# Shaping a minibinder against a ChsH2 OB-fold protein

The binder covers a largely hydrophobic sheet of strands, bordered by loops, on the ChsH2 C-terminal OB-fold domain-containing protein of Steroidobacter denitrificans. Every structure and change in binding described here comes from computation, not experiment.

Target sequence: MKRRHIAPDLFEETSAGPRLVGGRNKTDGRVVFPLPGGSERELYERMLLGSKGTLWGWTVQRFRPGSPPYAGAGKDDFRPFVVGFLSIPDEVIVEGYIEAEPDTLRVGQPMELTTRVFSTNADGTEVTIYAFRPTI

Starting 64-residue binder: QKKDYIYFQFPIGGPTFALELNPPTEENKRLAKEILKRLEERYGKDHPETKRARKIFRKYGLIQ

Initially, the binder's first helix lies across target Trp56, Phe85 and Glu95, while a loop and its second strand reach target Phe33, Gln61, Val83 and Tyr97. Each step alters the working design, the best so far. Replacements always name binder positions.

## 1. T16P, E20D, R38K

Binder Thr16 grazes the target, Glu20 has no lasting contact, and Arg38 pairs with target Glu95 and hydrogen-bonds to the Ile93 backbone. Predicted binding is stronger, and all three replacements stay. Lys38 keeps the hydrogen bond and rests on Ile93, without the salt bridge. Contacts at the other positions are unchanged, but credit cannot be assigned individually.

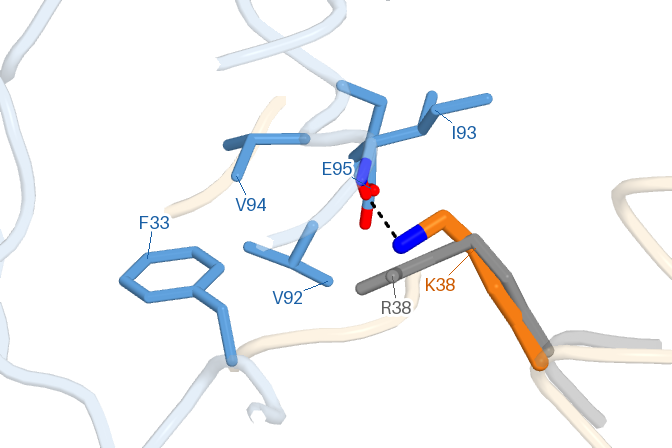
R38K beside target Ile93 and Glu95, with the old side chain gray, the new orange and target residues blue. Only one of the repeated predictions is pictured each time, with dashes for its possible hydrogen bonds; the text follows the consensus of the predictions, so the two can differ.

## 2. E34A

On the first helix, Glu34 lies against target Trp56, Phe85 and Ile93. Alanine is predicted to improve binding and is kept. It still touches Trp56 and Phe85, the binder shifts, and its Asp20 pairs with target Arg64. Removing a charge from a hydrophobic patch probably helps.

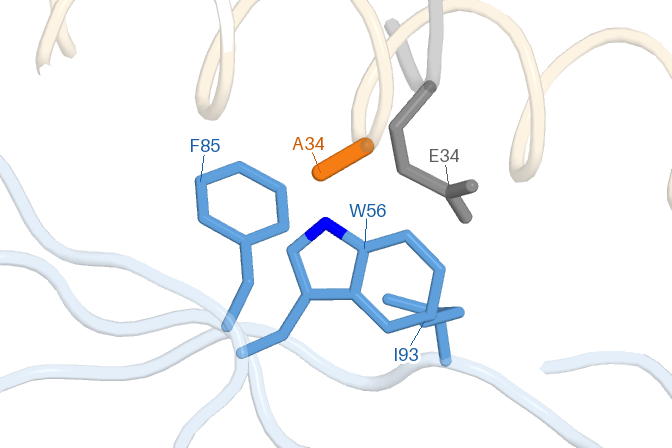
E34A beside target Trp56, Phe85 and Ile93.

## 3. K38D, R42M

Binder Lys38 now forms a salt bridge with target Glu95, as Arg42 does with target Glu40. Predicted binding is far weaker, so the pair is discarded. No reliable placement emerges, plausibly because both positive charges vanish and aspartate would face another acid.

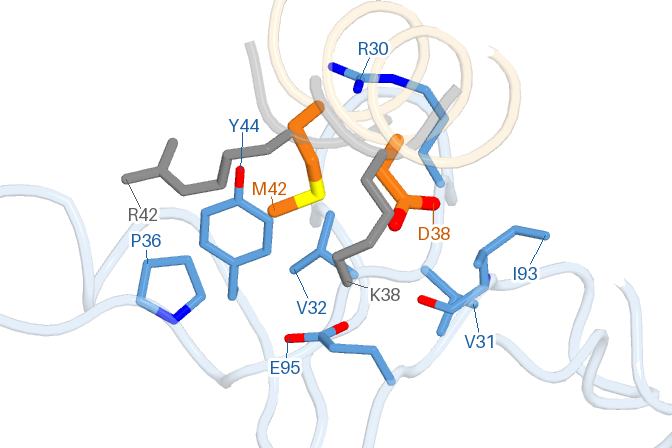
K38D and R42M overlaid on the earlier pose, near target Pro36, Ile93 and Glu95.

## 4. E49R

Glu49, on the binder's second helix, has no stable partner on the target. Predicted binding is essentially unchanged, and glutamate stays. Arginine finds no partner either, suggesting that this position lies outside the interface.

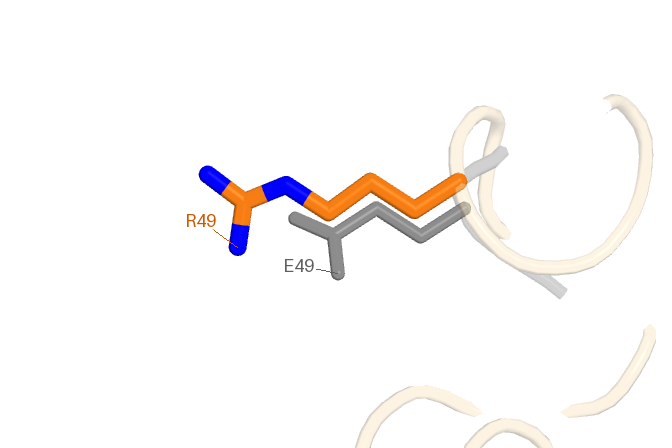
E49R, with no target residue near enough to draw.

## 5. G14F

The binder's loop residue Gly14 brushes target Leu10, Tyr97 and Tyr130. The variant is predicted to bind much worse and is dropped. Phenylalanine reaches target Gly96, Ile129 and Tyr130, but binder Pro15 loses target Val83 and Gly96. The ring seems to displace its neighbour.

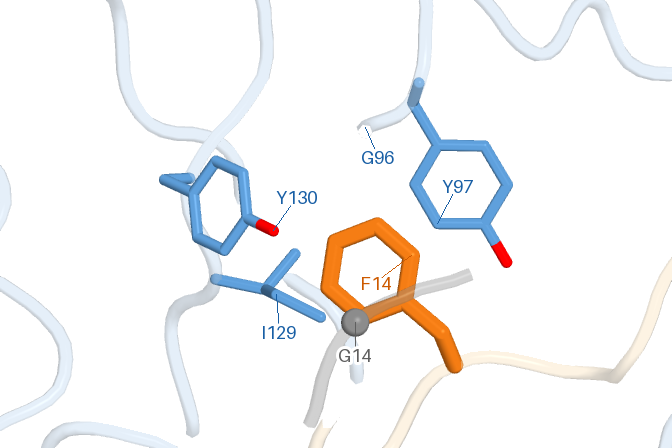
G14F among target Gly96, Tyr97, Ile129 and Tyr130.

## 6. D20E, A34E, K38R

These restore starting residues. Binder Asp20 and Lys38 pair with target Arg64 and Glu95, while Ala34 touches target Trp56 and Phe85. Predicted binding is sharply reduced, so the working design stands. No dependable pose results; the returning charge at 34 is a suspect, given step 2.

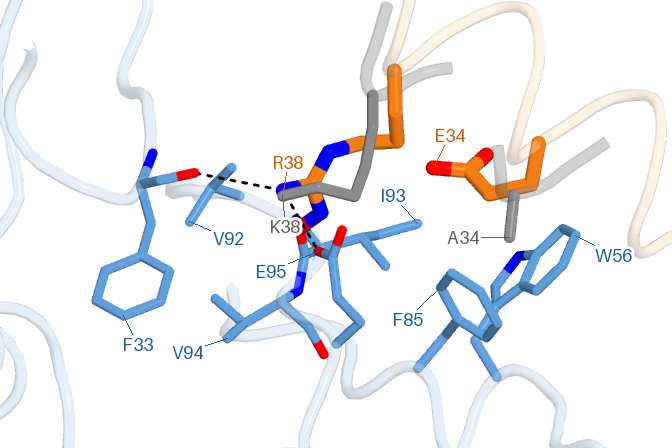
K38R and A34E near target Trp56, Phe85 and Glu95.

## 7. P16V, E27I, R30Q

Binder Pro16 and Glu27 only skim the surface, and binder Arg30 leans on target Val107. The trio is predicted to impair binding severely and is rejected. Val16 meets target Pro69 and Tyr70, Ile27 target Trp58, and Gln30 target Trp56. However, the binder moves and its Pro15 and Phe17 lose contacts, which may outweigh those gains.

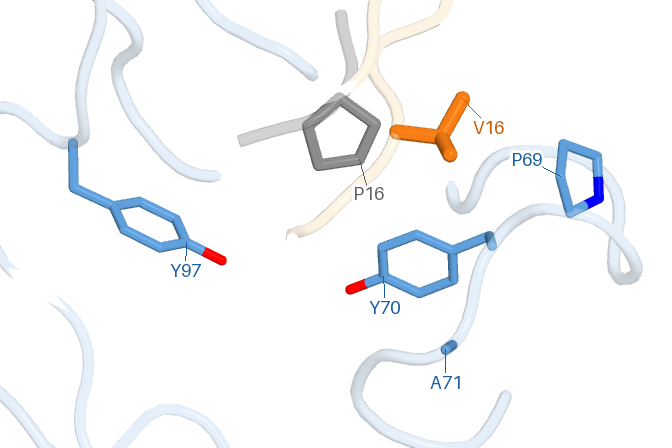
P16V near target Pro69, Tyr70 and Tyr97.

## 8. E27L

Early in the first helix, Glu27 lightly touches target Trp58, Thr59 and Val60. With leucine, predicted binding is improved, and it joins the working design. Leu27 settles against target Gly57 and Trp58, and binder Arg30 regains a hydrogen bond to the target's Trp56 backbone. A nonpolar side chain likely suits this aromatic neighbourhood.

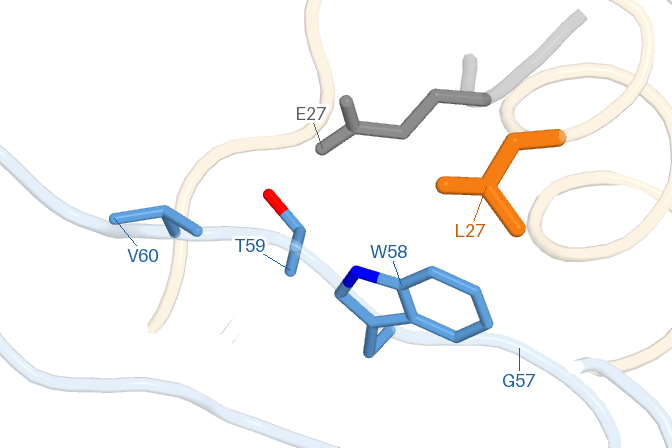
E27L beside target Gly57, Trp58 and Thr59.

## 9. P11A, I12P

In the binder's loop, Pro11 sits on target Leu10, Phe33 and Pro34, while Ile12 grazes target Ala7 and Leu10. This version is predicted to bind better, and both replacements carry forward. Ala11 retains only Pro34 and Pro12 touches little, but binder Tyr5 and Tyr7 gain target Arg64 and Pro68. Moving the proline may reshape the loop favourably.

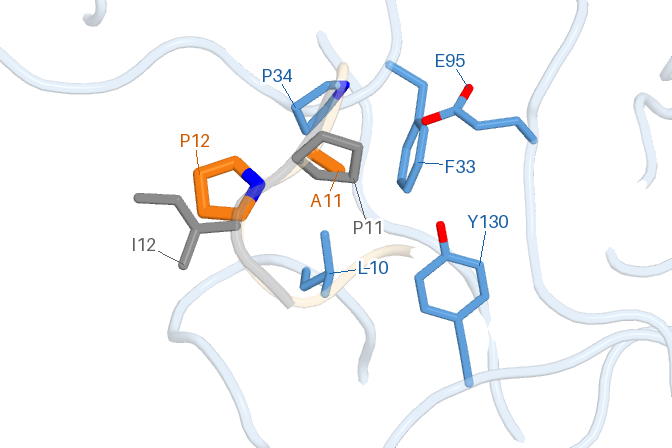
P11A and I12P near target Leu10, Phe33 and Pro34.

## 10. L27A, E40S, R42W

Leu27 covers target Gly57 and Trp58, binder Glu40 hydrogen-bonds through its backbone to target Arg30, and Arg42 pairs with target Glu40. Predicted binding is weaker, and none is kept. Ala27 and Ser40 lose touch with the target. Trp42 lies on target Phe33, Pro34 and Pro36, apparently too little compensation for the lost packing and salt bridge.

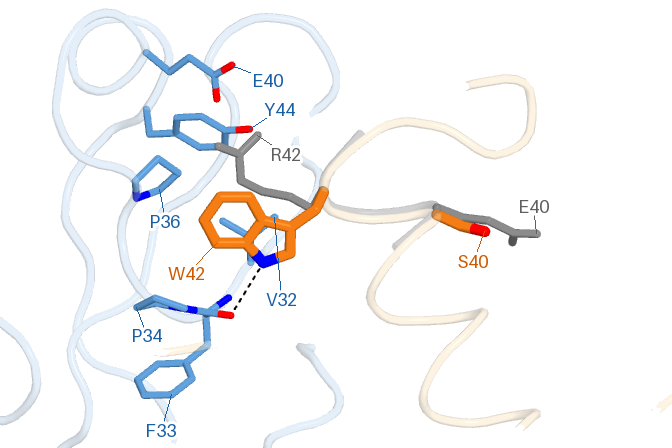
R42W and E40S near target Phe33, Pro36 and Glu40.

## 11. E41R

The backbone of binder Glu41 hydrogen-bonds to target Arg30. Reversing the charge leaves predicted binding about the same, so glutamate remains. Arginine bonds to the backbones of target Val31 and Glu91, but repulsion from target Arg30 may cancel that benefit.

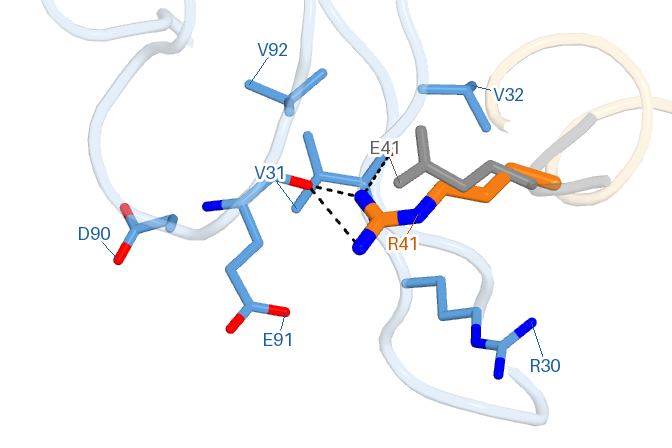
E41R near target Arg30, Val31 and Glu91.

## 12. P16M, E41Y

Binder Pro16 rests on target Tyr70, and Glu41 has its backbone bond to target Arg30. Predicted binding is greatly reduced, and neither is adopted. Met16 keeps Tyr70 and Tyr41 meets target Val32 and Phe33, yet the binder shifts. Contacts lost by its Tyr5, Tyr7 and Ala11 may explain the decline.

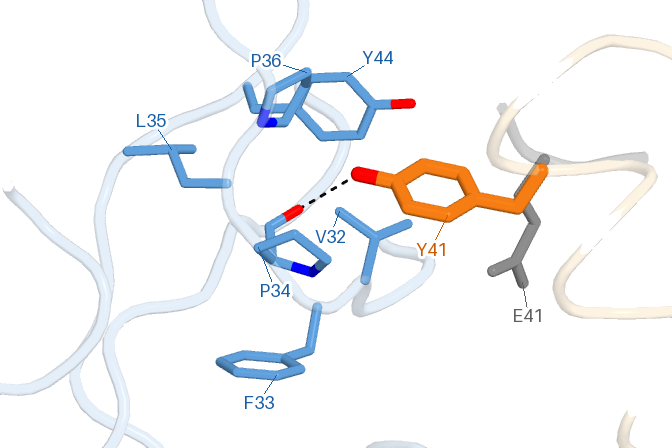
E41Y near target Val32, Phe33 and Pro34, with the old binder overlaid on the new pose.

## 13. P15Y, L27M, E41Y

Binder Pro15 nestles against target Val83, Gly96 and Tyr97; Leu27 touches target Gly57 and Trp58, and Glu41 target Arg30. Predicted to bind far worse, the variant is set aside. Tyr15 reaches target Phe118 and Arg116, Met27 preserves leucine's contacts, and Tyr41 bonds to target Asn25 and Asp28. Binder Tyr7, Pro16 and Asp20 lose partners, perhaps through crowding at the loop.

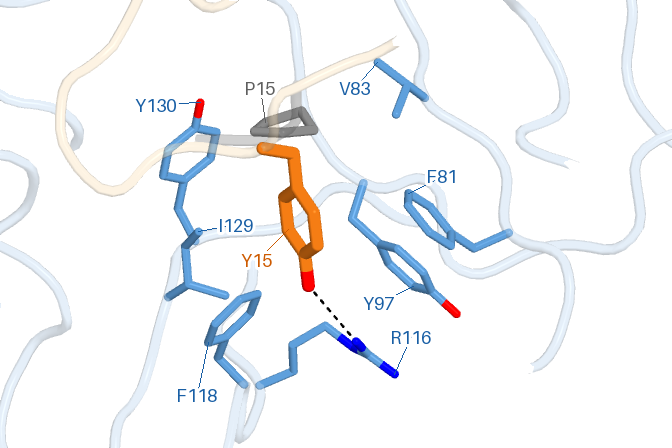
P15Y among target Phe81, Tyr97, Arg116 and Phe118.

## 14. F10Y, R30E, L31R

Binder Phe10 touches target Glu95, binder Arg30 holds target Trp56, and Leu31 lies among target Gly57, Trp58, Thr59 and Phe85. Predicted binding is much weaker, and the working design is retained. No trustworthy pose appears. Burying a charge at 31 is a plausible cause, though it is not tested alone.

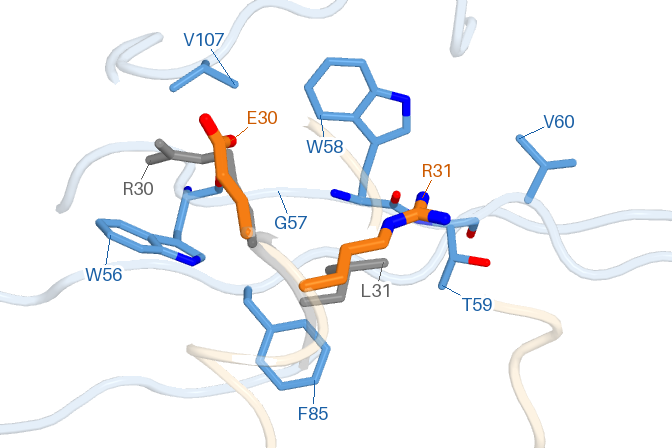
L31R and R30E overlaid on the earlier pose, near target Trp56, Trp58 and Phe85.

## 15. F10R, F17I

Binder Phe10 lies on target Glu95, while Phe17, in the second strand, spans target Gln61, Val83 and Phe85. These replacements are predicted to impair binding greatly and are dropped. Arg10 bonds through its backbone to Glu95, and Ile17 keeps Val83 and Phe85 but loses Gln61. Binder Tyr5, Tyr7 and Asp20 also lose contacts, so one or both rings may help seat the strands.

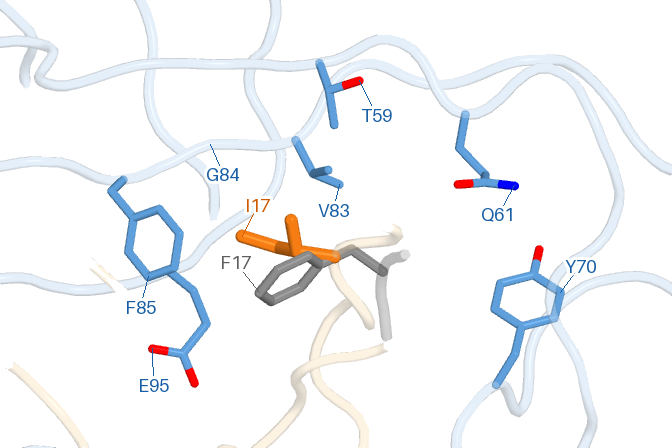
F17I near target Gln61, Val83 and Phe85.

## 16. F17M, L27H, K38R

Binder Phe17 and Leu27 lie on the target's sheet, while Lys38 pairs with target Glu95 and bonds to the Phe33 and Ile93 backbones. Predicted binding is markedly reduced, and nothing carries forward. Met17 trades target Gln61 for Thr59, His27 bonds to target Trp58, and Arg38 loses the Ile93 hydrogen bond. These modest differences do not readily explain so large a drop.

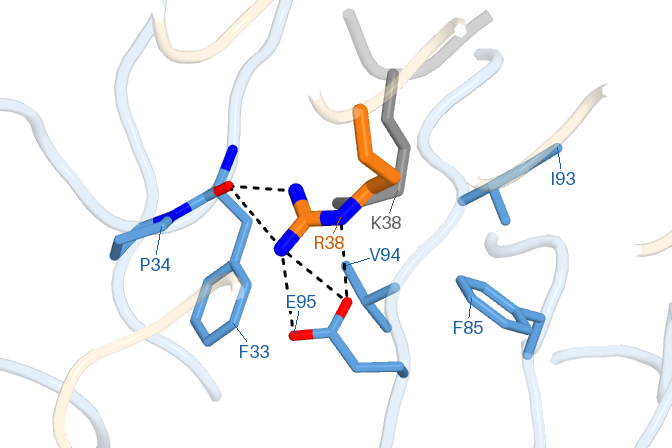
K38R near target Phe33, Ile93 and Glu95.

## 17. A11V

Binder Ala11 touches target Pro34. Valine is predicted to impair binding, so alanine stays. Val11 instead meets target Leu10, Glu95 and Tyr130, while contacts with target Arg64 and Pro68 disappear. The branched side chain may tilt the binder's strands away.

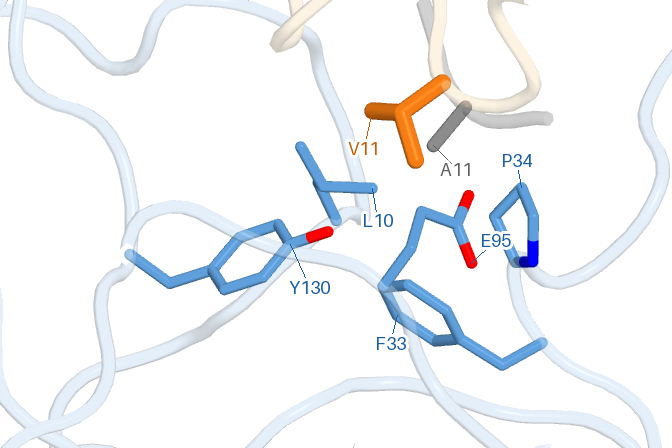
A11V among target Leu10, Pro34, Glu95 and Tyr130.

## 18. A34K, K38R, E40Q

Binder Ala34 sits on target Phe85 and Ile93, Lys38 holds its salt bridge and hydrogen bonds, and binder Glu40 bonds to target Arg30. The result is predicted to bind much worse and is discarded. Lys34 touches target Trp56 and Ile93, Arg38 keeps only the salt bridge, and Gln40 disengages. Charge on the hydrophobic patch and lost hydrogen bonds may both contribute.

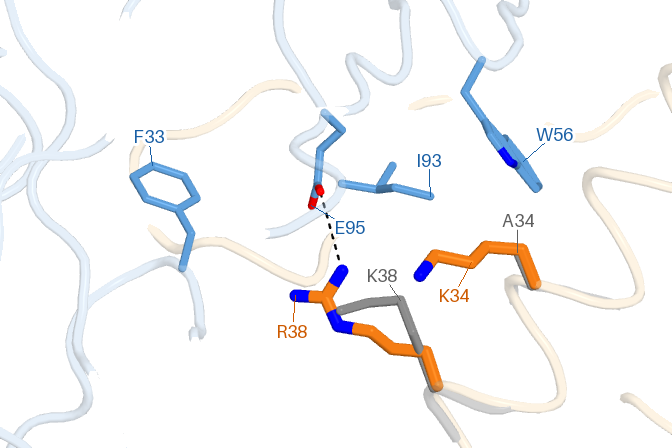
K38R and A34K near target Trp56, Ile93 and Glu95, with the old binder overlaid on the new pose.

## What the predictions favour

The best design is that of step 9, carrying P11A, I12P, T16P, E20D, E27L, E34A and R38K. Its predicted binding is far stronger than at the start, with a confidently modelled interface.

Final sequence: QKKDYIYFQFAPGGPPFALDLNPPTELNKRLAKAILKKLEERYGKDHPETKRARKIFRKYGLIQ

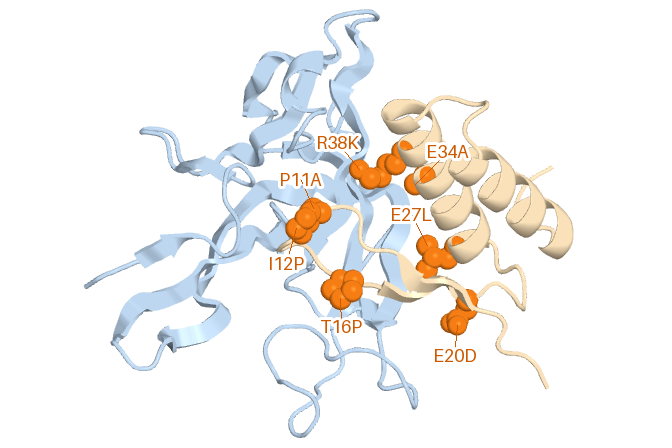
The final complex, with the target pale blue, the binder pale orange and side chains changed from the start as orange spheres.

The predictions favour a nonpolar helix face over the target's Trp56-to-Thr59 strand, Phe85 and Ile93. Binder Leu27 and Ala34 have the support of single replacements, and Leu31 and Ile35 complete that face. Around it, binder Arg30 holds target Trp56, while binder Asp20, Lys38 and Arg42 complement target Arg64, Glu95 and Glu40. Lysine appears preferable to arginine at 38, although that replacement never occurs alone.

In the binder's loop and strands, the favoured pattern is compact Ala11, Gly14 and Pro15, with Phe17 on the sheet and Tyr5 and Tyr7 against the target's Arg64-to-Tyr70 loop. The predictions argue against added bulk at 11 and 14, and probably 15, and against charge at 34, and probably 31. New local contacts seldom pay when established ones are lost in exchange for a bulkier side chain.